# Editing a minibinder against a putative pterin-4-alpha-carbinolamine dehydratase

Target sequence, from Actinomycetota: MAVLSNDQVDAALPNLPGWERAAGALRRSVKFPTFLDGIDAVRRVAEFAEEKDHHPDIDIRWRTVTFALVTHAAGGITEKDVQMAEEINRILSD

Starting binder, 83 residues: MSESEEEEELEEARRRRRIRAIIDMLLELAEAFGISYRITLHMSSNYAKFEVYPKDSDEPELEATIRFSKKSNILSLTIRVRQ

The predicted pose of the binder on its target:
Amino acid sequence: MAVLSNDQVDAALPNLPGWERAAGALRRSVKFPTFLDGIDAVRRVAEFAEEKDHHPDIDIRWRTVTFALVTHAAGGITEKDVQMAEEINRILSD
Amino acid sequence: MSESEEEEELEEARRRRRIRAIIDMLLELAEAFGISYRITLHMSSNYAKFEVYPKDSDEPELEATIRFSKKSNILSLTIRVRQ
């Protein structure tokens, strides 16, 4: 899977509300109404990531969860990262 | 039920078992350390690694790794505490 240029990633961002390009990754932070709401979101994202064998890095600071996506084997952001970001948004809107 | 459907159900159950172990660990770590700590989770096909950071630190106070077998049984749980 080919690494996307910065211009290609930036062109995808309008379809990824809440996501930004930061430090070579796609990143989104979400503050949940409760800690357990955030953990449930992590569970649902992890279930999908396991199914697709493509996993975000996840940072949990009480009610604030940050997802970060990069394809380490490719050395950059790929279409897999964009697709996972789309699915995380779908999971979070449920 | 066909053999293909049985294999899909078995693989789904194995994934759920891994995810359950991971979520249980997150809950245990959050309970043990509280709201002023940050927990990172890194997952791969056969392991999950947790790092617990004090609020303004870039060094973890605790690292935990769960390694899973192909059947999603826990092969090992390794915990390292830094002081």
């Amino acid at each position: 899977m080919a690494v996307l240029s910065n211009d290609q990633v930036d062109a995808a961002l309008p379809n990824l509300p809440g996501w930004e390009r930061a430090a070579g990754a796609l990143r989104r932070s979400v503050k949940f109404p409760t800690f357990l709401d955030g953990i449930d979101a992590v569970r649902r994202v992890a279930e999908f990531a396991e199914e697709k064998d493509h996993h975000p890095d996840i940072d949990i600071r009480w009610r604030t969860v940050t997802f970060a996506l990069v394809t380490h084997a490719a050395g950059g952001i790929t279409e897999k990262d964009v697709q996972m970001a789309e699915e995380i948004n779908r999971i979070l809107s449920d | 039920m066909s053999e293909s459907e049985e294999e899909e159900e078995l693989e789904e159950a194995r994934r759920r078992r891994r995810i359950r172990a991971i979520i249980d660990m997150l809950l245990e770590l959050a309970e043990a350390f509280g709201i002023s700590y940050r927990i990172t989770l890194h997952m791969s096909s056969n392991y999950a690694k947790f790092e617990v950071y004090p609020k303004d630190s870039d060094e973890p106070e605790l690292e935990a790794t769960i390694r899973f077998s192909k059947k999603s049984n826990i092969l090992s749980l390794t915990i390292r505490v830094r002081q």

The site spans a helical face of the target (F35 to E51), an adjacent strand (D57 to R61) and loop residues including H55 and W62. The binder's first helix lies against the helical face, and its first strand pairs with the target's strand. All structures and binding outcomes here are computed, and none comes from an experiment.

## 1. L27E

With L27E, computed binding goes down sharply. L27, in the binder's first helix, rests against target I39, whereas the variant has no reliable placement on the target. A carboxylate is probably too costly to bury beside this nonpolar side chain.

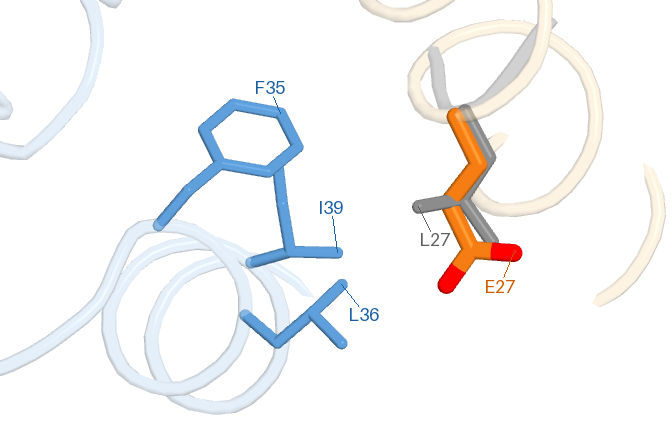
L27E near target F35, L36 and I39, with the old side chain gray, the new one orange and target residues blue. Each close-up shows one of several predicted models, with close polar atoms joined by dashes; a bond that most other predictions lack is treated as absent in the text.

## 2. M43S

M43S also sends computed binding far down. From the binder's first strand, M43 reaches target A46, E50 and H55. With serine the binding mode becomes uncertain, likely because so short and polar a side chain cannot fill the space between them.

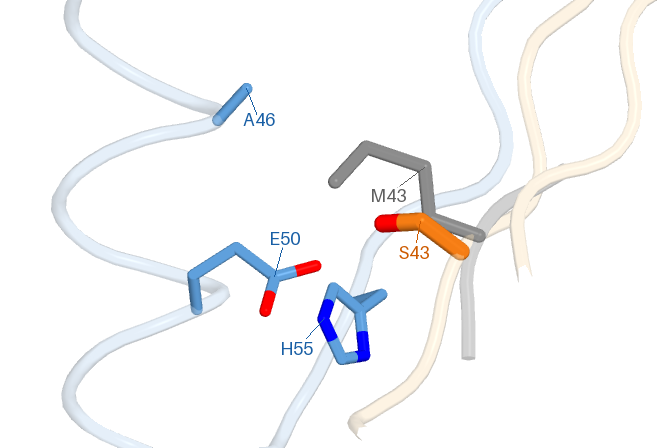
M43S, laid onto the earlier pose, with target A46, E50 and H55.

## 3. R18E+I19L+L41I

Computed binding goes down steeply for R18E+I19L+L41I, and no dependable complex emerges. In the working design, binder R18 forms a salt bridge with target E50, I19 lies against A46, E47 and E50, and L41 contacts I58. Placing an acid opposite E50 is a plausible cause, but the reshaped hydrophobic side chains could also contribute.

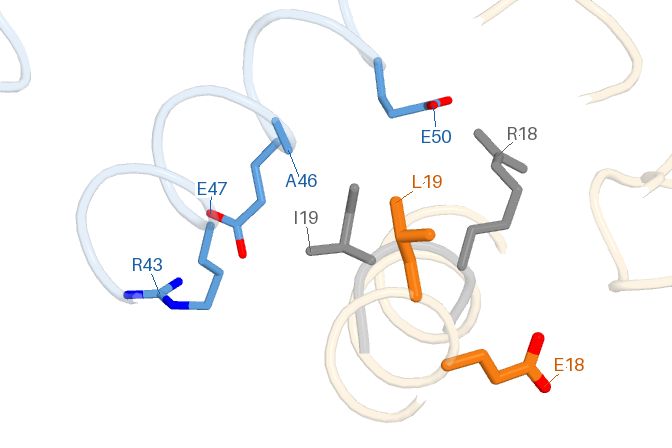
R18E and I19L, laid onto the earlier pose, with target R43, A46, E47 and E50.

## 4. A30Y

A30Y leaves computed binding about level and is not kept. Binder A30, in the first helix, touches target F35. Tyrosine preserves that contact, reaches I60 and hydrogen-bonds to the backbone of I60 and W62. There is room for a ring, but the added contacts bring no net gain.

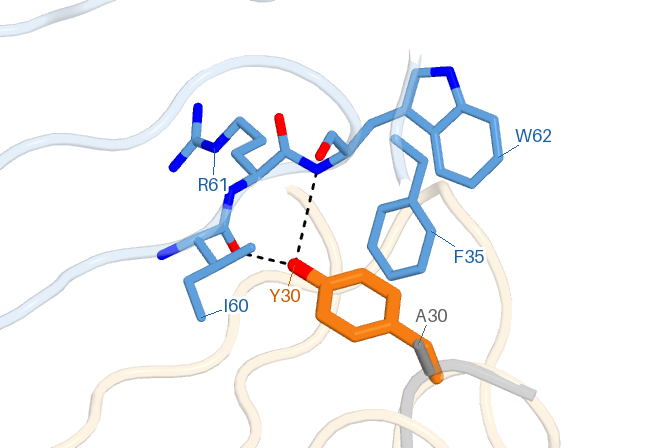
A30Y beside target F35, I60, R61 and W62.

## 5. R18Q

On its own, R18Q takes computed binding a long way down, leaving the binder without a well-defined position. Glutamine can hydrogen-bond but cannot replace the salt bridge to target E50. Together with variant 3, this suggests that the binder needs a positive charge here.

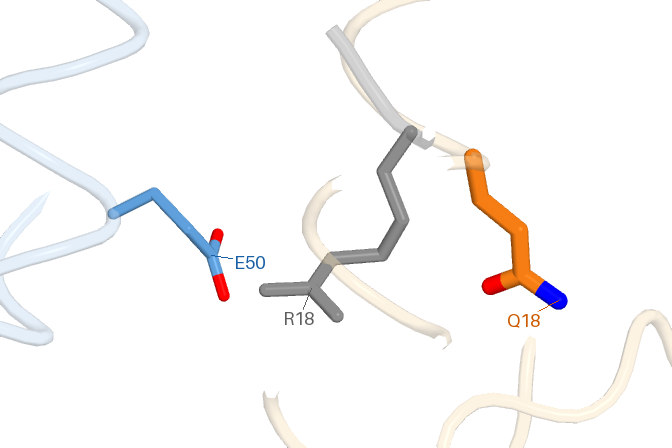
R18Q and target E50.

## 6. I35P

Computed binding goes up with I35P, which enters the working design. In the binder's loop between the first helix and first strand, both isoleucine and proline sit against target W62. The contacts do not explain the gain, though proline may stiffen the loop in a shape that suits the indole ring.

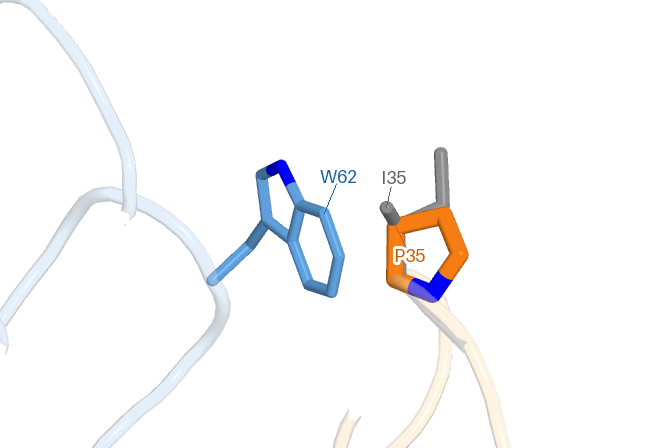
I35P next to target W62.

## 7. L41A

L41A drives computed binding sharply down. Binder L41 meets target I58 through both a backbone hydrogen bond and its side chain. Alanine could still supply the backbone bond, so the uncertain docking of this variant probably reflects lost hydrophobic bulk beside the paired strands.

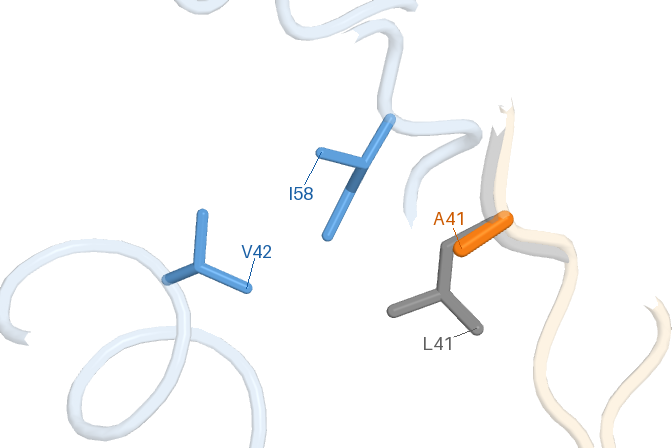
L41A with target V42 and I58.

## 8. R38Q

Under R38Q, computed binding goes down. Binder R38, in the first strand, lies against target D59 and forms a salt bridge with it. Glutamine gives this up and hydrogen-bonds to target R61 instead. The ion pair appears to be worth more, even though it brings arginine near the like charge of R61.

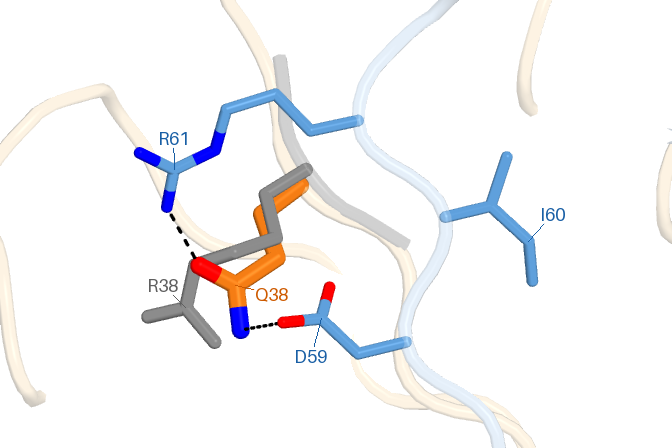
R38Q across from target D59, I60 and R61.

## 9. E9L

Computed binding is essentially unchanged by E9L, so the edit is set aside. Position 9 lies early in the binder's first helix, where neither glutamate nor leucine makes lasting contact with the target.

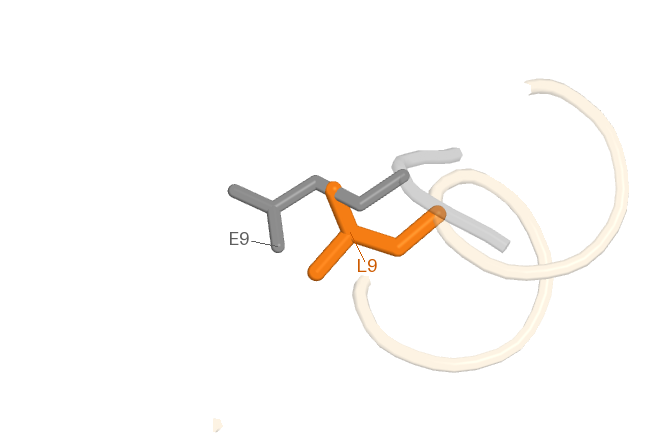
E9L, with no target residue near enough to draw.

## 10. L41R

L41R pushes computed binding far down, and the complex cannot be placed with confidence. Arginine has ample bulk, but it puts a charge where binder L41 meets the nonpolar target I58. Taken with variant 7, this implies that both size and hydrophobicity matter.

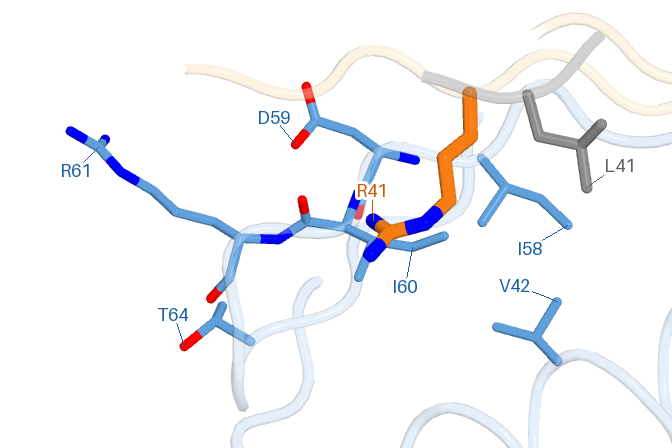
L41R, laid onto the earlier pose, among target V42, I58, D59, I60 and R61.

## 11. I19V

With I19V, computed binding goes up, and the edit is carried forward. Like isoleucine, valine contacts target A46 and E47, but it exchanges E50 for R43. Binder I23 also gains contact with target V42. The smaller side chain may let the binder's helix settle more snugly against the target's.

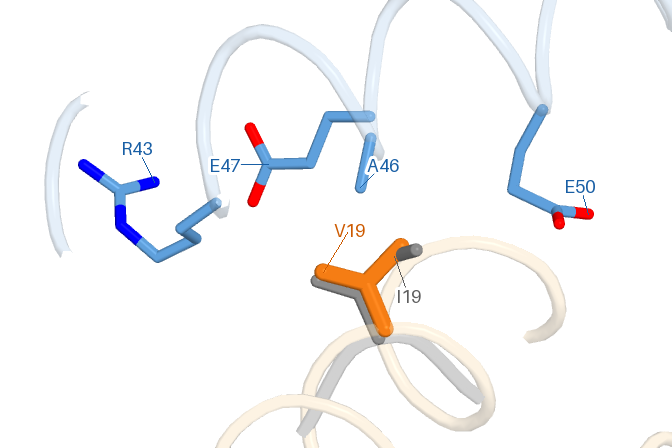
I19V facing target R43, A46, E47 and E50.

## 12. P35M

Computed binding goes down heavily with P35M. Methionine still lies against target W62, so the contacts alone do not account for the drop. The order of proline, then isoleucine, then methionine would fit a binder loop that benefits from conformational restraint.

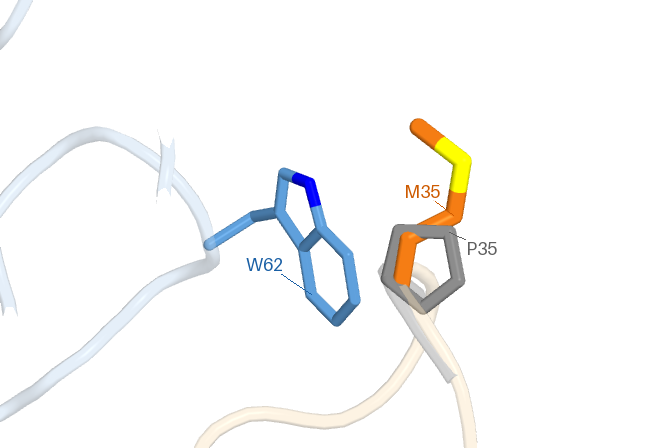
P35M alongside target W62.

## 13. E31L

E31L makes no appreciable difference to computed binding and is not adopted. Binder E31, in the first helix, has no stable target partner, and leucine only grazes F35 and W62. Nearby, binder L26 picks up target I39, L27 picks up F35, and V19 shifts from R43 to E50, all without net benefit.

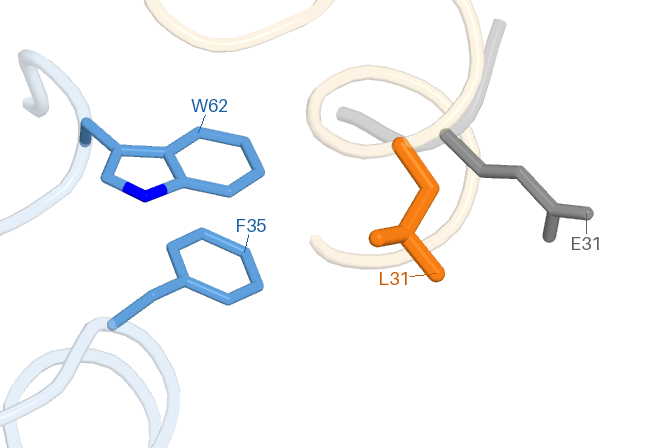
E31L near target F35 and W62.

## 14. Y37D

For Y37D, computed binding goes down by a wide margin. Y37, in the binder's first strand, only brushes target I60 and R61. Aspartate brushes W62 instead, and binder I23 loses target V42. These small changes hardly explain the result; the ring may be supporting the binder's own fold.

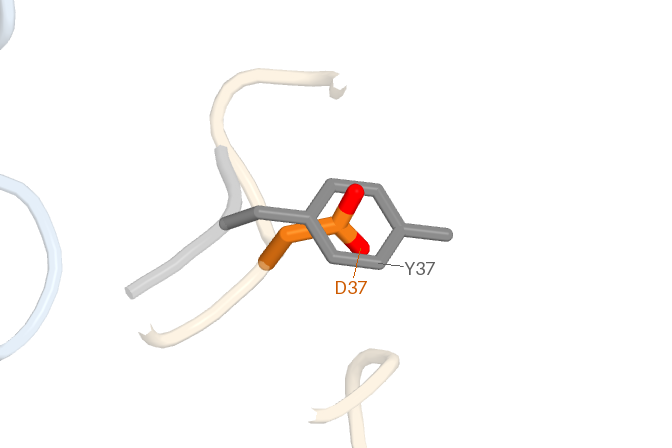
Y37D, with the old binder laid onto the new pose and no target residue close enough to draw.

## 15. R20D+A30G+S44A

R20D+A30G+S44A sends computed binding up, and all three edits join the working design. In the binder's first helix, R20 has no steady partner, whereas D20 forms a salt bridge with target R43. G30 only skims target F35 and W62, loosening alanine's contact with F35, while A44 remains as marginal to E50 and H55 as serine. Binder L26 gains contact with target I39, and V19 loses R43. The new ion pair is an appealing explanation, but no variant isolates it.

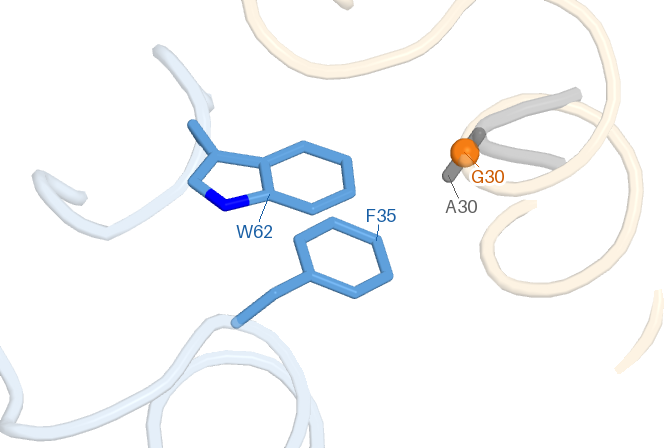
A30G with target F35 and W62.

## 16. L10K

Computed binding holds about steady with L10K, which is left out. Neither leucine nor lysine engages the target consistently, so this early part of the binder's helix, as in variant 9, seems tolerant of changes in charge.

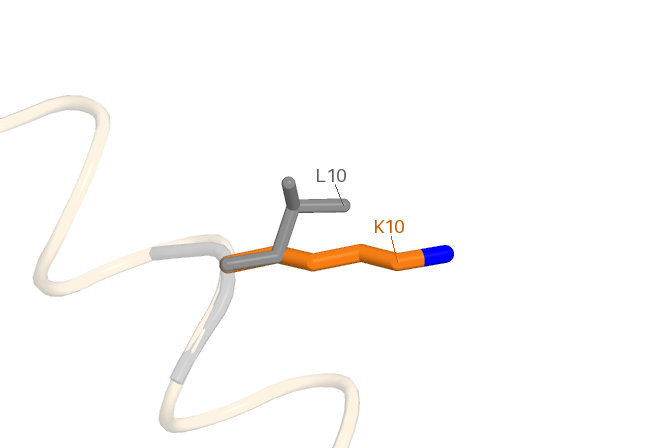
L10K, with no target residue within drawing range.

## 17. D20S+T40M+L41A

With D20S+T40M+L41A, computed binding goes down, and the working design stands. Binder S20 loses the salt bridge to target R43. In the strand, M40 rests on target D59, which threonine scarcely reaches. A41 keeps the backbone hydrogen bond to target I58 but loses the side-chain contact, while binder M43 now reaches I58.

The drop is milder than for L41A in variant 7, perhaps because the methionines or the intervening edits partly compensate. The share of each edit is unresolved.

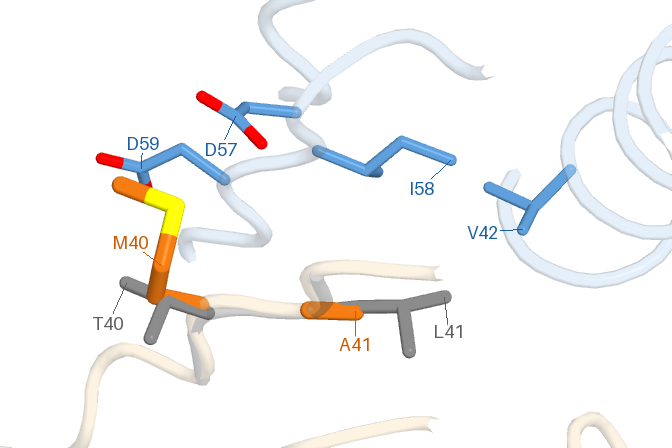
T40M and L41A opposite target V42, D57, I58 and D59.

## The final design

The best design is variant 15, which carries I19V+R20D+A30G+I35P+S44A. Its computed binding is far above that of the starting binder, and its interface is predicted with confidence.

Final sequence: MSESEEEEELEEARRRRRVDAIIDMLLELGEAFGPSYRITLHMASNYAKFEVYPKDSDEPELEATIRFSKKSNILSLTIRVRQ

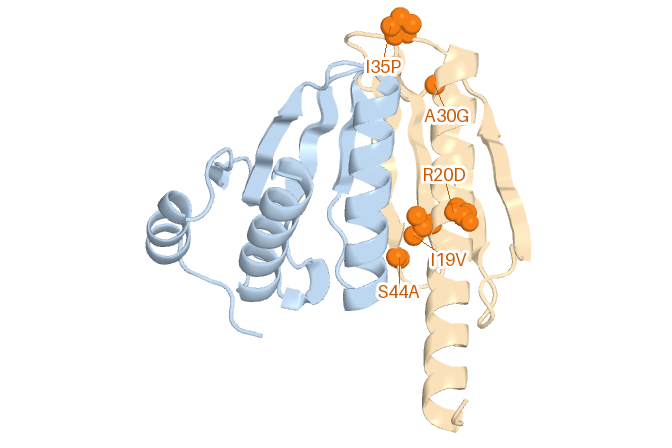
The final complex, with the target pale blue, the binder pale orange and side chains that differ from the start as orange spheres.

## What the predictions favor

The predictions favor a hydrophobic center between the binder's helix and strand: L27 against target I39, L41 against I58, and M43 against A46 and H55. Binder I23 and L26 extend this patch, though neither is edited here. Valine is preferred to isoleucine at 19, and proline is the best residue tried at 35, beside target W62. Backbone hydrogen bonds from binder I39 and L41 to target I60 and I58 pair the strands.

Around this center, the favored charges complement the target's: binder R18 opposite E50 and R38 opposite D59. Binder D20 opposite target R43 fits the pattern, although its support comes only from combined edits.

The changes to avoid are charges at binder positions 27 and 41, small side chains at 41 and 43, loss of arginine at 18 or 38, methionine at 35 and aspartate at 37. Added bulk at 30, added hydrophobicity at 31 and the edits at 9 and 10 offer no predicted advantage.